Researcher: The target is a MoaD family protein from Eubacteriales, and the binder is an 87-residue minibinder.

Target sequence: MIEIRLKTILGIVNLVGGLKEQKVYIEQDARVFDLLEILVLKYGHEFKQKIFDDSMEINRGIAMFINGRNIYALDGLKTKLCLGDEFLIFPPVGGG

Starting binder: MSPEARAILEEALRLLGEADRILREELPKARTPGEADAVLAVPDPKLYRVIQLVDAGEEVLSEEVKDVIVSENSRVNRRYADAVAAQ

The predicted pose of the binder on its target:
Amino acid sequence: MIEIRLKTILGIVNLVGGLKEQKVYIEQDARVFDLLEILVLKYGHEFKQKIFDDSMEINRGIAMFINGRNIYALDGLKTKLCLGDEFLIFPPVGGG
Amino acid sequence: MSPEARAILEEALRLLGEADRILREELPKARTPGEADAVLAVPDPKLYRVIQLVDAGEEVLSEEVKDVIVSENSRVNRRYADAVAAQ
């Protein structure tokens, strides 16, 4: 298991238990998608709808950063996570 | 609007505009993944700074101003995703 520092702001905070920062423990070879699946299992449908569209693709307006780098500059959902990484989610416009 | 809120809004929109221009004008010129990476290293800290500004300014920003910043950020991040997919 490795420890990831999840950071959220604005409307996402309420969808992850009201925590702007929290520690999440994932498997050593986990990727961004695996982290998001764990969060969906933990926080439920409202979080899922905010992050994923109906095709299980990331809503394109959402921003996700690993240590200050946008995941689209890396491998997107396939980006490997490492011990101590900061993972930040910035919400898209609007509804849930 | 307080001077603090105005400063945050102006800086956030400036950073978003700069990042958007790089995504529109410089990223399409990249011929290799390494060139694309080098180009993307420029907008990433600007976009991350916008997030920091909104987080730090949460108490002084009205919902309307937050919506302006979030809407523009969403648009630029959509362009980012589309531009990378086109590479």

Where do they meet?

Modeller: The site centres on the target's hydrophobic strand residues I9, A63, F65, L88 and F90, bordered by K20, R60, R69, N70, Y72 and A73. Binder helices 2 and 3 cover it. Every structure and binding verdict here comes from computation, not experiment. Each step mutates the template, meaning the best binder so far.

Researcher: Is affinity likely to rise or fall with E to Y at position 58, N to Q at 77 and Y to S at 80?

Modeller: Likely to fall sharply. In the template, E58 forms a salt bridge with target K20, N77 rests on target A63, and Y80 lies against target N70 and Y72. The variant cannot be placed reliably, so its contacts offer no explanation.

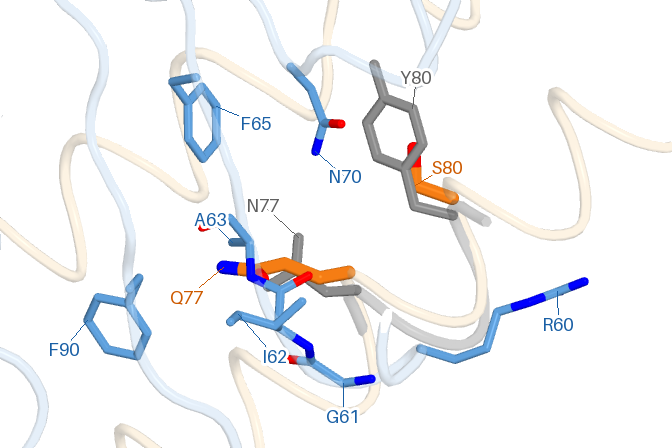
N to Q at position 77 and Y to S at 80, overlaid on the template's pose, with old side chains gray, new ones orange and target residues, including A63 and N70, blue. Each close-up shows one of several predicted models, with close polar atoms joined by dashes; a bond that most other predictions lack is treated as absent in the text.

Researcher: Does the binder hold more tightly with L to A at position 40, E to R at 58 and N to G at 73?

Modeller: No, far less tightly, by prediction. The template's L40 touches target A73 and its N73 touches target F90, but the variant has no dependable pose. Arginine might repel target K20, and glycine might weaken helix 3, though neither is tested alone.

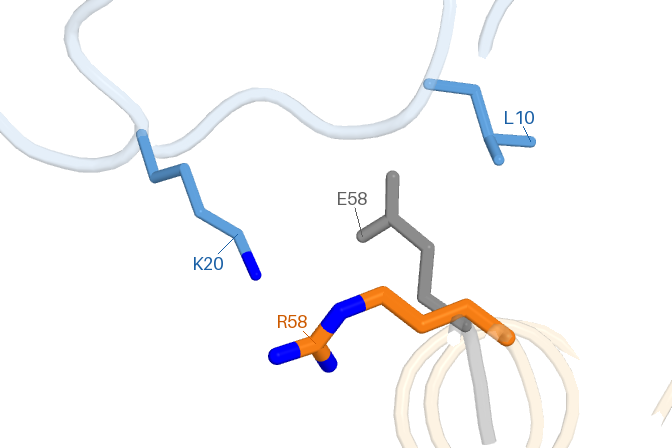
E to R at position 58, with target L10 and K20.

Researcher: Would it lose grip with A to D at position 41, R to F at 78 and A to L at 81?

Modeller: Yes, its predicted grip loosens greatly. Binder D41 gains a salt bridge to target R69, and L81 keeps alanine's contact with target Y72. However, F78 lacks arginine's backbone hydrogen bond to target R60, and binder L40, L47 and Y80 lose packing. One new charge pair apparently cannot offset those losses.

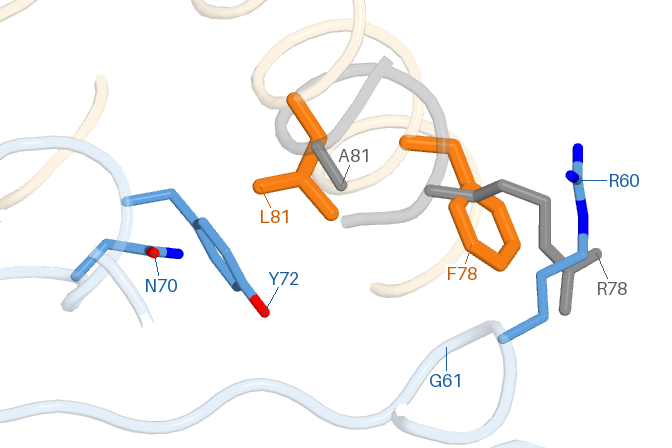
R to F at position 78 and A to L at 81, with target R60, G61 and Y72.

Researcher: Is the effect on affinity positive, negative or null for D to S at position 37, N to S at 73 and Y to M at 80?

Modeller: Strongly negative, as modelled. Binder position 37 loses its faint contacts, while 73 still meets target F90. M80 reaches target Y72 and A73 but gives up N70, and binder I51 leaves target I9. The blame cannot be assigned to one mutation.

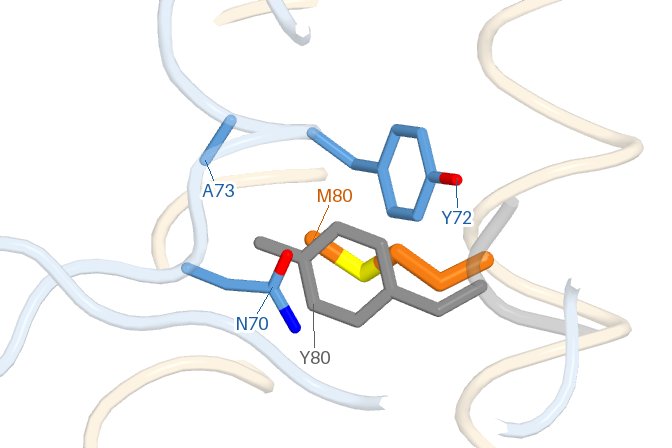
Y to M at position 80, with target N70, Y72 and A73.

Researcher: Assess A to R at position 41, N to S at 73 and D to E at 82.

Modeller: Likely to gain affinity, and this becomes the template. Binder R41 packs against target R69, which alanine only grazed, although both are positive. S73 stays on target F90, E82 loses aspartate's salt bridge to target R60, and binder S71 picks up target V93. Added packing may outweigh the poorer charge pairing, but the contacts don't settle it.

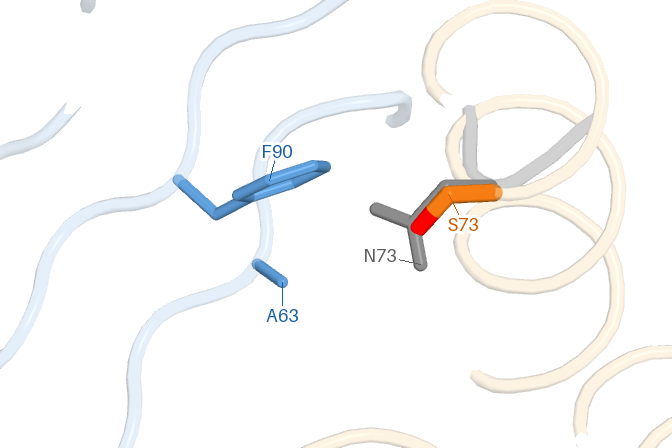
N to S at position 73, with target A63 and F90.

Researcher: Is binding tighter with D to Y at position 37, D to M at 55 and V to W at 70?

Modeller: No, it is predicted to be much weaker. The template's D37 and D55 pair with target R69 and K20, and both salt bridges disappear. W70 adds target I9 and L10 to valine's contacts, but binder I51 and V54 lose those same partners, suggesting that tryptophan displaces its neighbours.

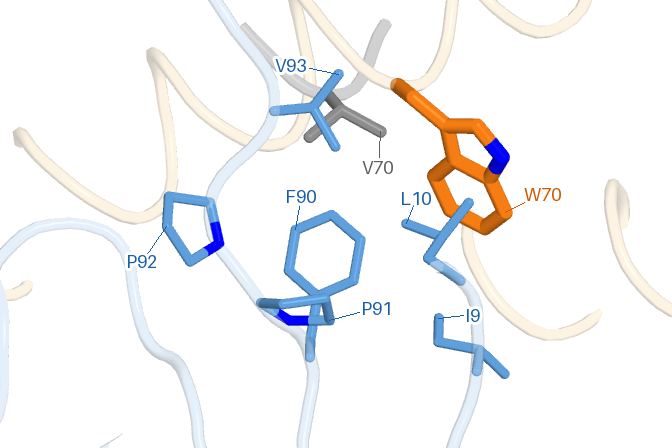
V to W at position 70, with target I9, L10, F90 and V93.

Researcher: Would the grip loosen with R to D at position 41, S to W at 71 and A to E at 81?

Modeller: Yes, considerably, in the model. W71 and E81 keep their predecessors' target partners, V93 and Y72. D41 only brushes target R69 despite its opposite charge, binder D37 loses its salt bridge, and binder L40 and L47 lose packing. Helix 2 may sit less snugly.

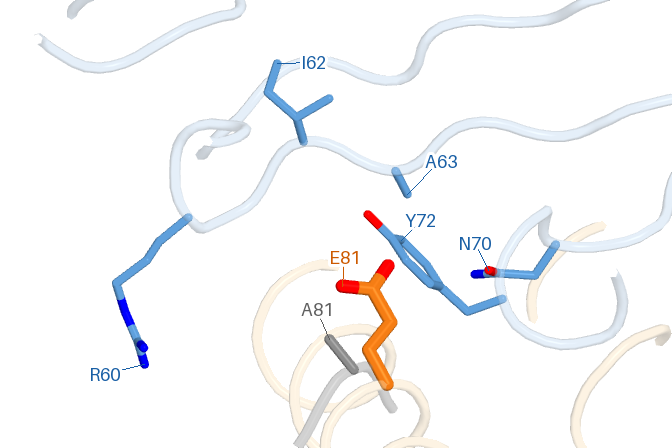
A to E at position 81, with target R60, N70 and Y72.

Researcher: What is the effect of N to W at position 77 alone?

Modeller: Negative, with a large predicted drop. Asparagine fits against target G61 and A63, whereas tryptophan meets A63, F65 and N70. Meanwhile binder L47 leaves target F65, and binder D44 loses its hydrogen bond to the target's N70 backbone. The bulky, rigid ring probably crowds out existing interactions.

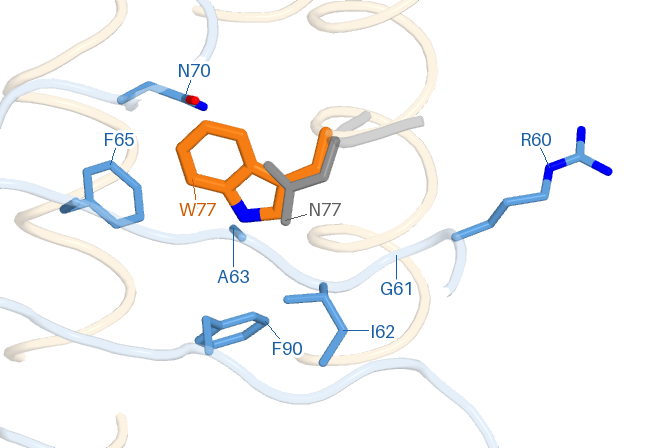
N to W at position 77, with target A63, F65 and N70.

Researcher: Is a gain or loss likely from Y to K at position 48, I to L at 51 and S to P at 71?

Modeller: A large loss of affinity is likely. The template's Y48 covers target F65, G68 and L88 and hydrogen-bonds to E86, while its I51 sits among target I9, F65, L88 and F90. No trustworthy pose emerges for the variant. Disturbing this hydrophobic centre could be costly, as could a proline in helix 3 beside target V93.

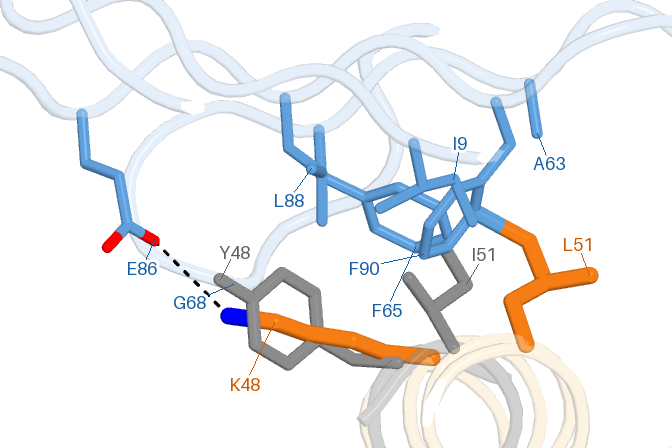
Y to K at position 48 and I to L at 51, with target F65, E86, L88 and F90.

Researcher: Does it bind more tightly with D to F at position 37, V to N at 70 and A to S at 81?

Modeller: No, much weaker binding is expected. The variant's placement is uncertain, so only the old contacts offer clues. The mutations remove a charge paired with target R69 and put polar groups where the binder met target F90, V93 and Y72.

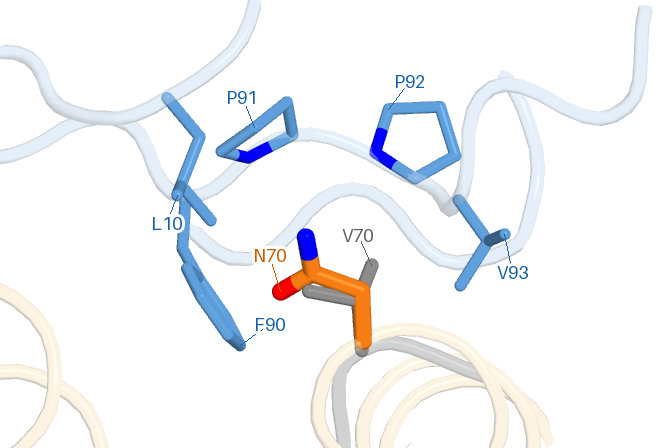
V to N at position 70, with target F90 and V93.

Researcher: Would L to Y at position 40 cost it grip?

Modeller: Yes, the computed grip loosens greatly. Both side chains lie against target A73, so the contacts don't explain the drop. Perhaps the spot suits leucine's size better than a longer ring with a polar tip.

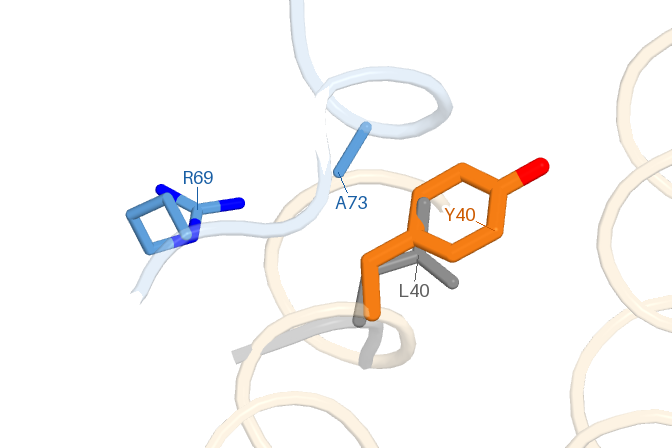
L to Y at position 40, with target R69 and A73.

Researcher: Positive, negative or null for A to R at position 38, N to M at 77 and E to D at 82?

Modeller: About null, by prediction, so the template stays. Binder position 38 makes no lasting contact either way. M77 keeps target G61 and A63 and adds F65, while D82 restores the salt bridge to target R60. Flexible methionine may fit where tryptophan does not, but extra contacts bring no clear gain.

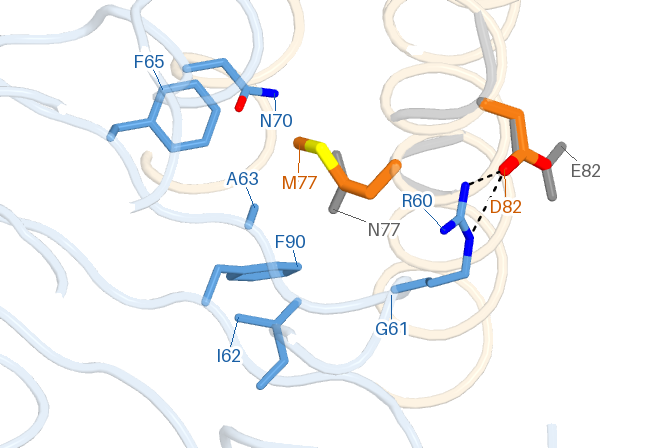
N to M at position 77 and E to D at 82, with target R60, A63 and F65.

Researcher: Assess D to S at position 44, S to Y at 74 and Y to L at 80.

Modeller: Likely to lose much of its affinity. S44 keeps the hydrogen bond to the target's N70 backbone, but target R69 loses its salt bridges to binder positions 44 and 37. Y74 forfeits serine's hydrogen bond to the target's V93 backbone, and L80 lacks tyrosine's contacts with target Y72 and A73. Any of these could contribute.

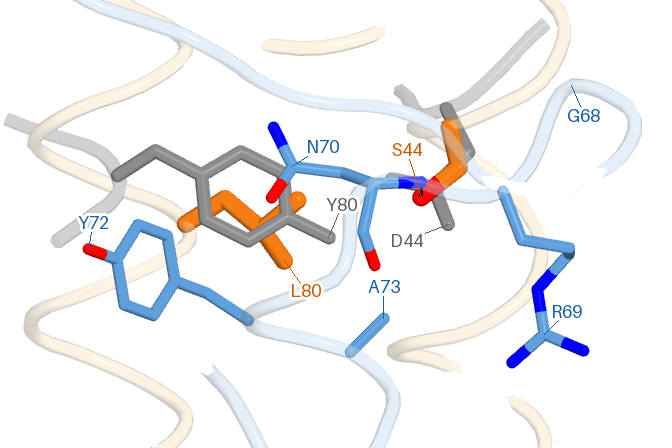
D to S at position 44 and Y to L at 80, with target R69, N70 and Y72.

Researcher: Does S to F at position 73 make it bind more tightly?

Modeller: Yes, more tightly in the prediction, and the mutation joins the template. Serine touches only target F90, while phenylalanine spans A63, F65 and F90. Covering that hydrophobic patch plausibly outweighs the losses elsewhere, which include binder S74's hydrogen bond to target V93.

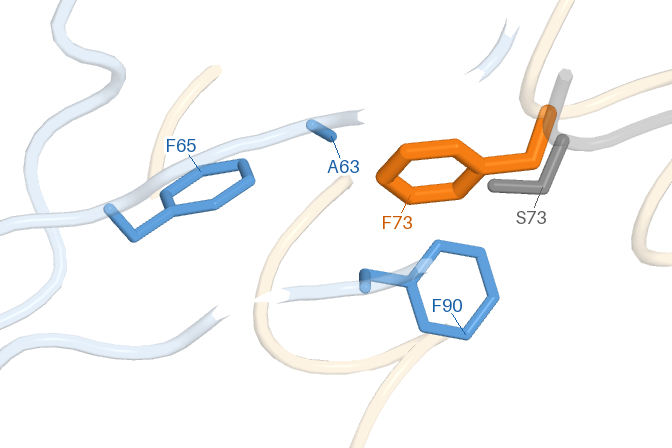
S to F at position 73, with target A63, F65 and F90.

Researcher: Would it lose grip with R to E at position 41, E to D at 58 and Y to T at 80?

Modeller: Yes, a far looser grip is expected. E41 scarcely reaches target R69, where arginine packed, and T80 keeps none of tyrosine's contacts. D58 retains the charge but loses the salt bridge to target K20, perhaps because it is shorter.

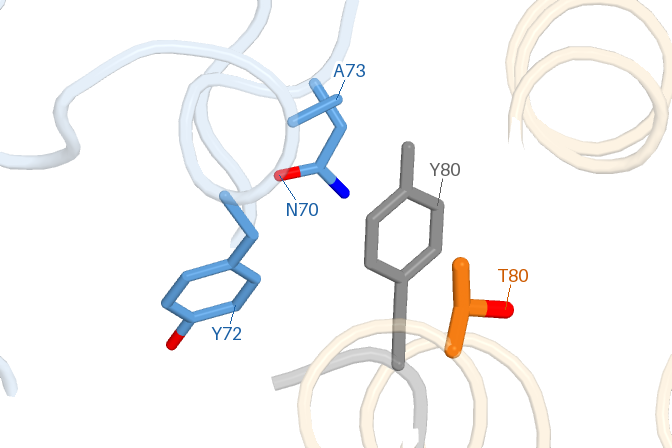
Y to T at position 80, with target N70, Y72 and A73.

Researcher: What is the effect of L to Y at position 16, P to V at 43 and F to S at 73?

Modeller: Positive for predicted affinity, so this step supplies the new template. Y16, on helix 1, now grazes target F90. Position 43 stays off the interface, and S73 gives up target A63 and F65. Binder V54, K66 and V70 gain target I9, L10 and P91, respectively. Since phenylalanine beat serine earlier, the other mutations may help by reshaping the binder, perhaps by freeing helix 2 of a proline, but neither is isolated.

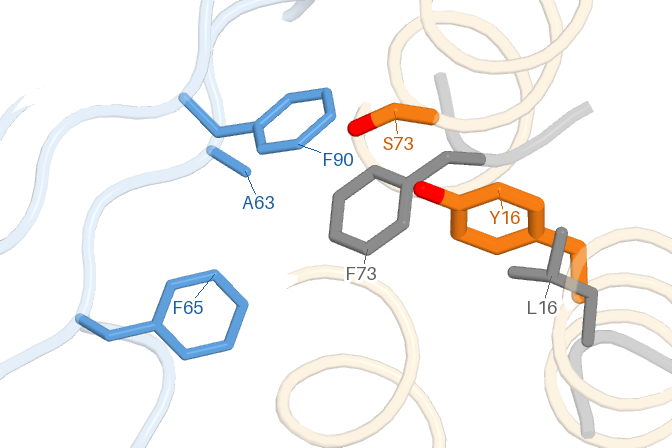
F to S at position 73 and L to Y at 16, with target A63, F65 and F90.

Researcher: Is affinity likely to rise or fall with D to I at position 55, N to Q at 77 and Y to R at 80?

Modeller: Likely to fall steeply. I55 still touches target I9 but cannot form aspartate's salt bridge to K20. The template's N77 hydrogen-bonds to target N70 and the backbone of R60 and I62, and the longer glutamine makes none of those bonds. R80 keeps target Y72 but loses N70 and A73.

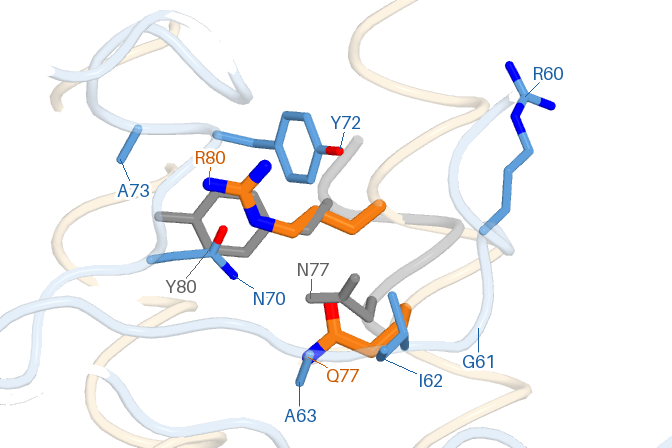
N to Q at position 77 and Y to R at 80, with target R60, I62, N70 and Y72.

Researcher: Which design comes out best overall?

Modeller: The one carrying L to Y at position 16, A to R at 41, P to V at 43, N to S at 73 and D to E at 82. Its predicted binding is far better than the starting binder's, and its interface is modelled with confidence.

Final binder: MSPEARAILEEALRLYGEADRILREELPKARTPGEADAVLRVVDPKLYRVIQLVDAGEEVLSEEVKDVIVSESSRVNRRYAEAVAAQ

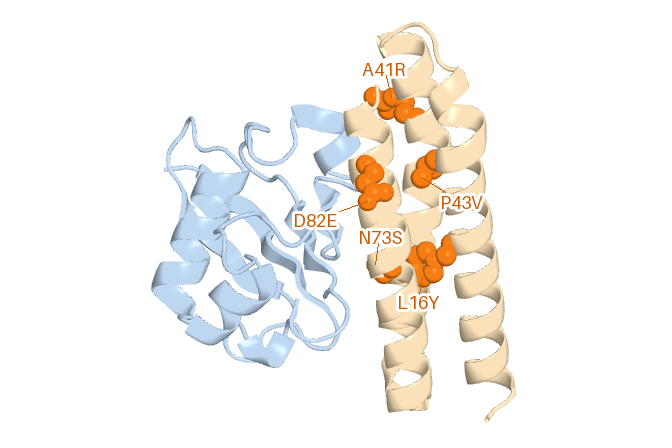
The final complex, with the target pale blue, the binder pale orange and side chains that differ from the start as orange spheres.

Researcher: What does this target want from a binder?

Modeller: The predictions favor a hydrophobic centre, with binder L47, Y48, I51 and V70 covering target F65, L88 and F90. Binder position 73 accepts serine, though phenylalanine wins the only direct comparison. Around that centre they favor acidic side chains, with binder D37 and D44 facing target R69, and binder D55 and E58 facing target K20.

They also favor small polar residues, binder S74 and N77, for hydrogen bonds to the target's backbone, though methionine appears tolerable at 77. Leucine at 40 suits target A73, and tyrosine at 80 spans target N70, Y72 and A73. Every variant replacing that tyrosine fares far worse, albeit always alongside other mutations.

The clearest things to avoid are tyrosine at binder position 40 and tryptophan at 77. More tentatively, the predictions disfavor removing those four acidic residues, or adding bulk that wins one contact at the expense of its neighbours.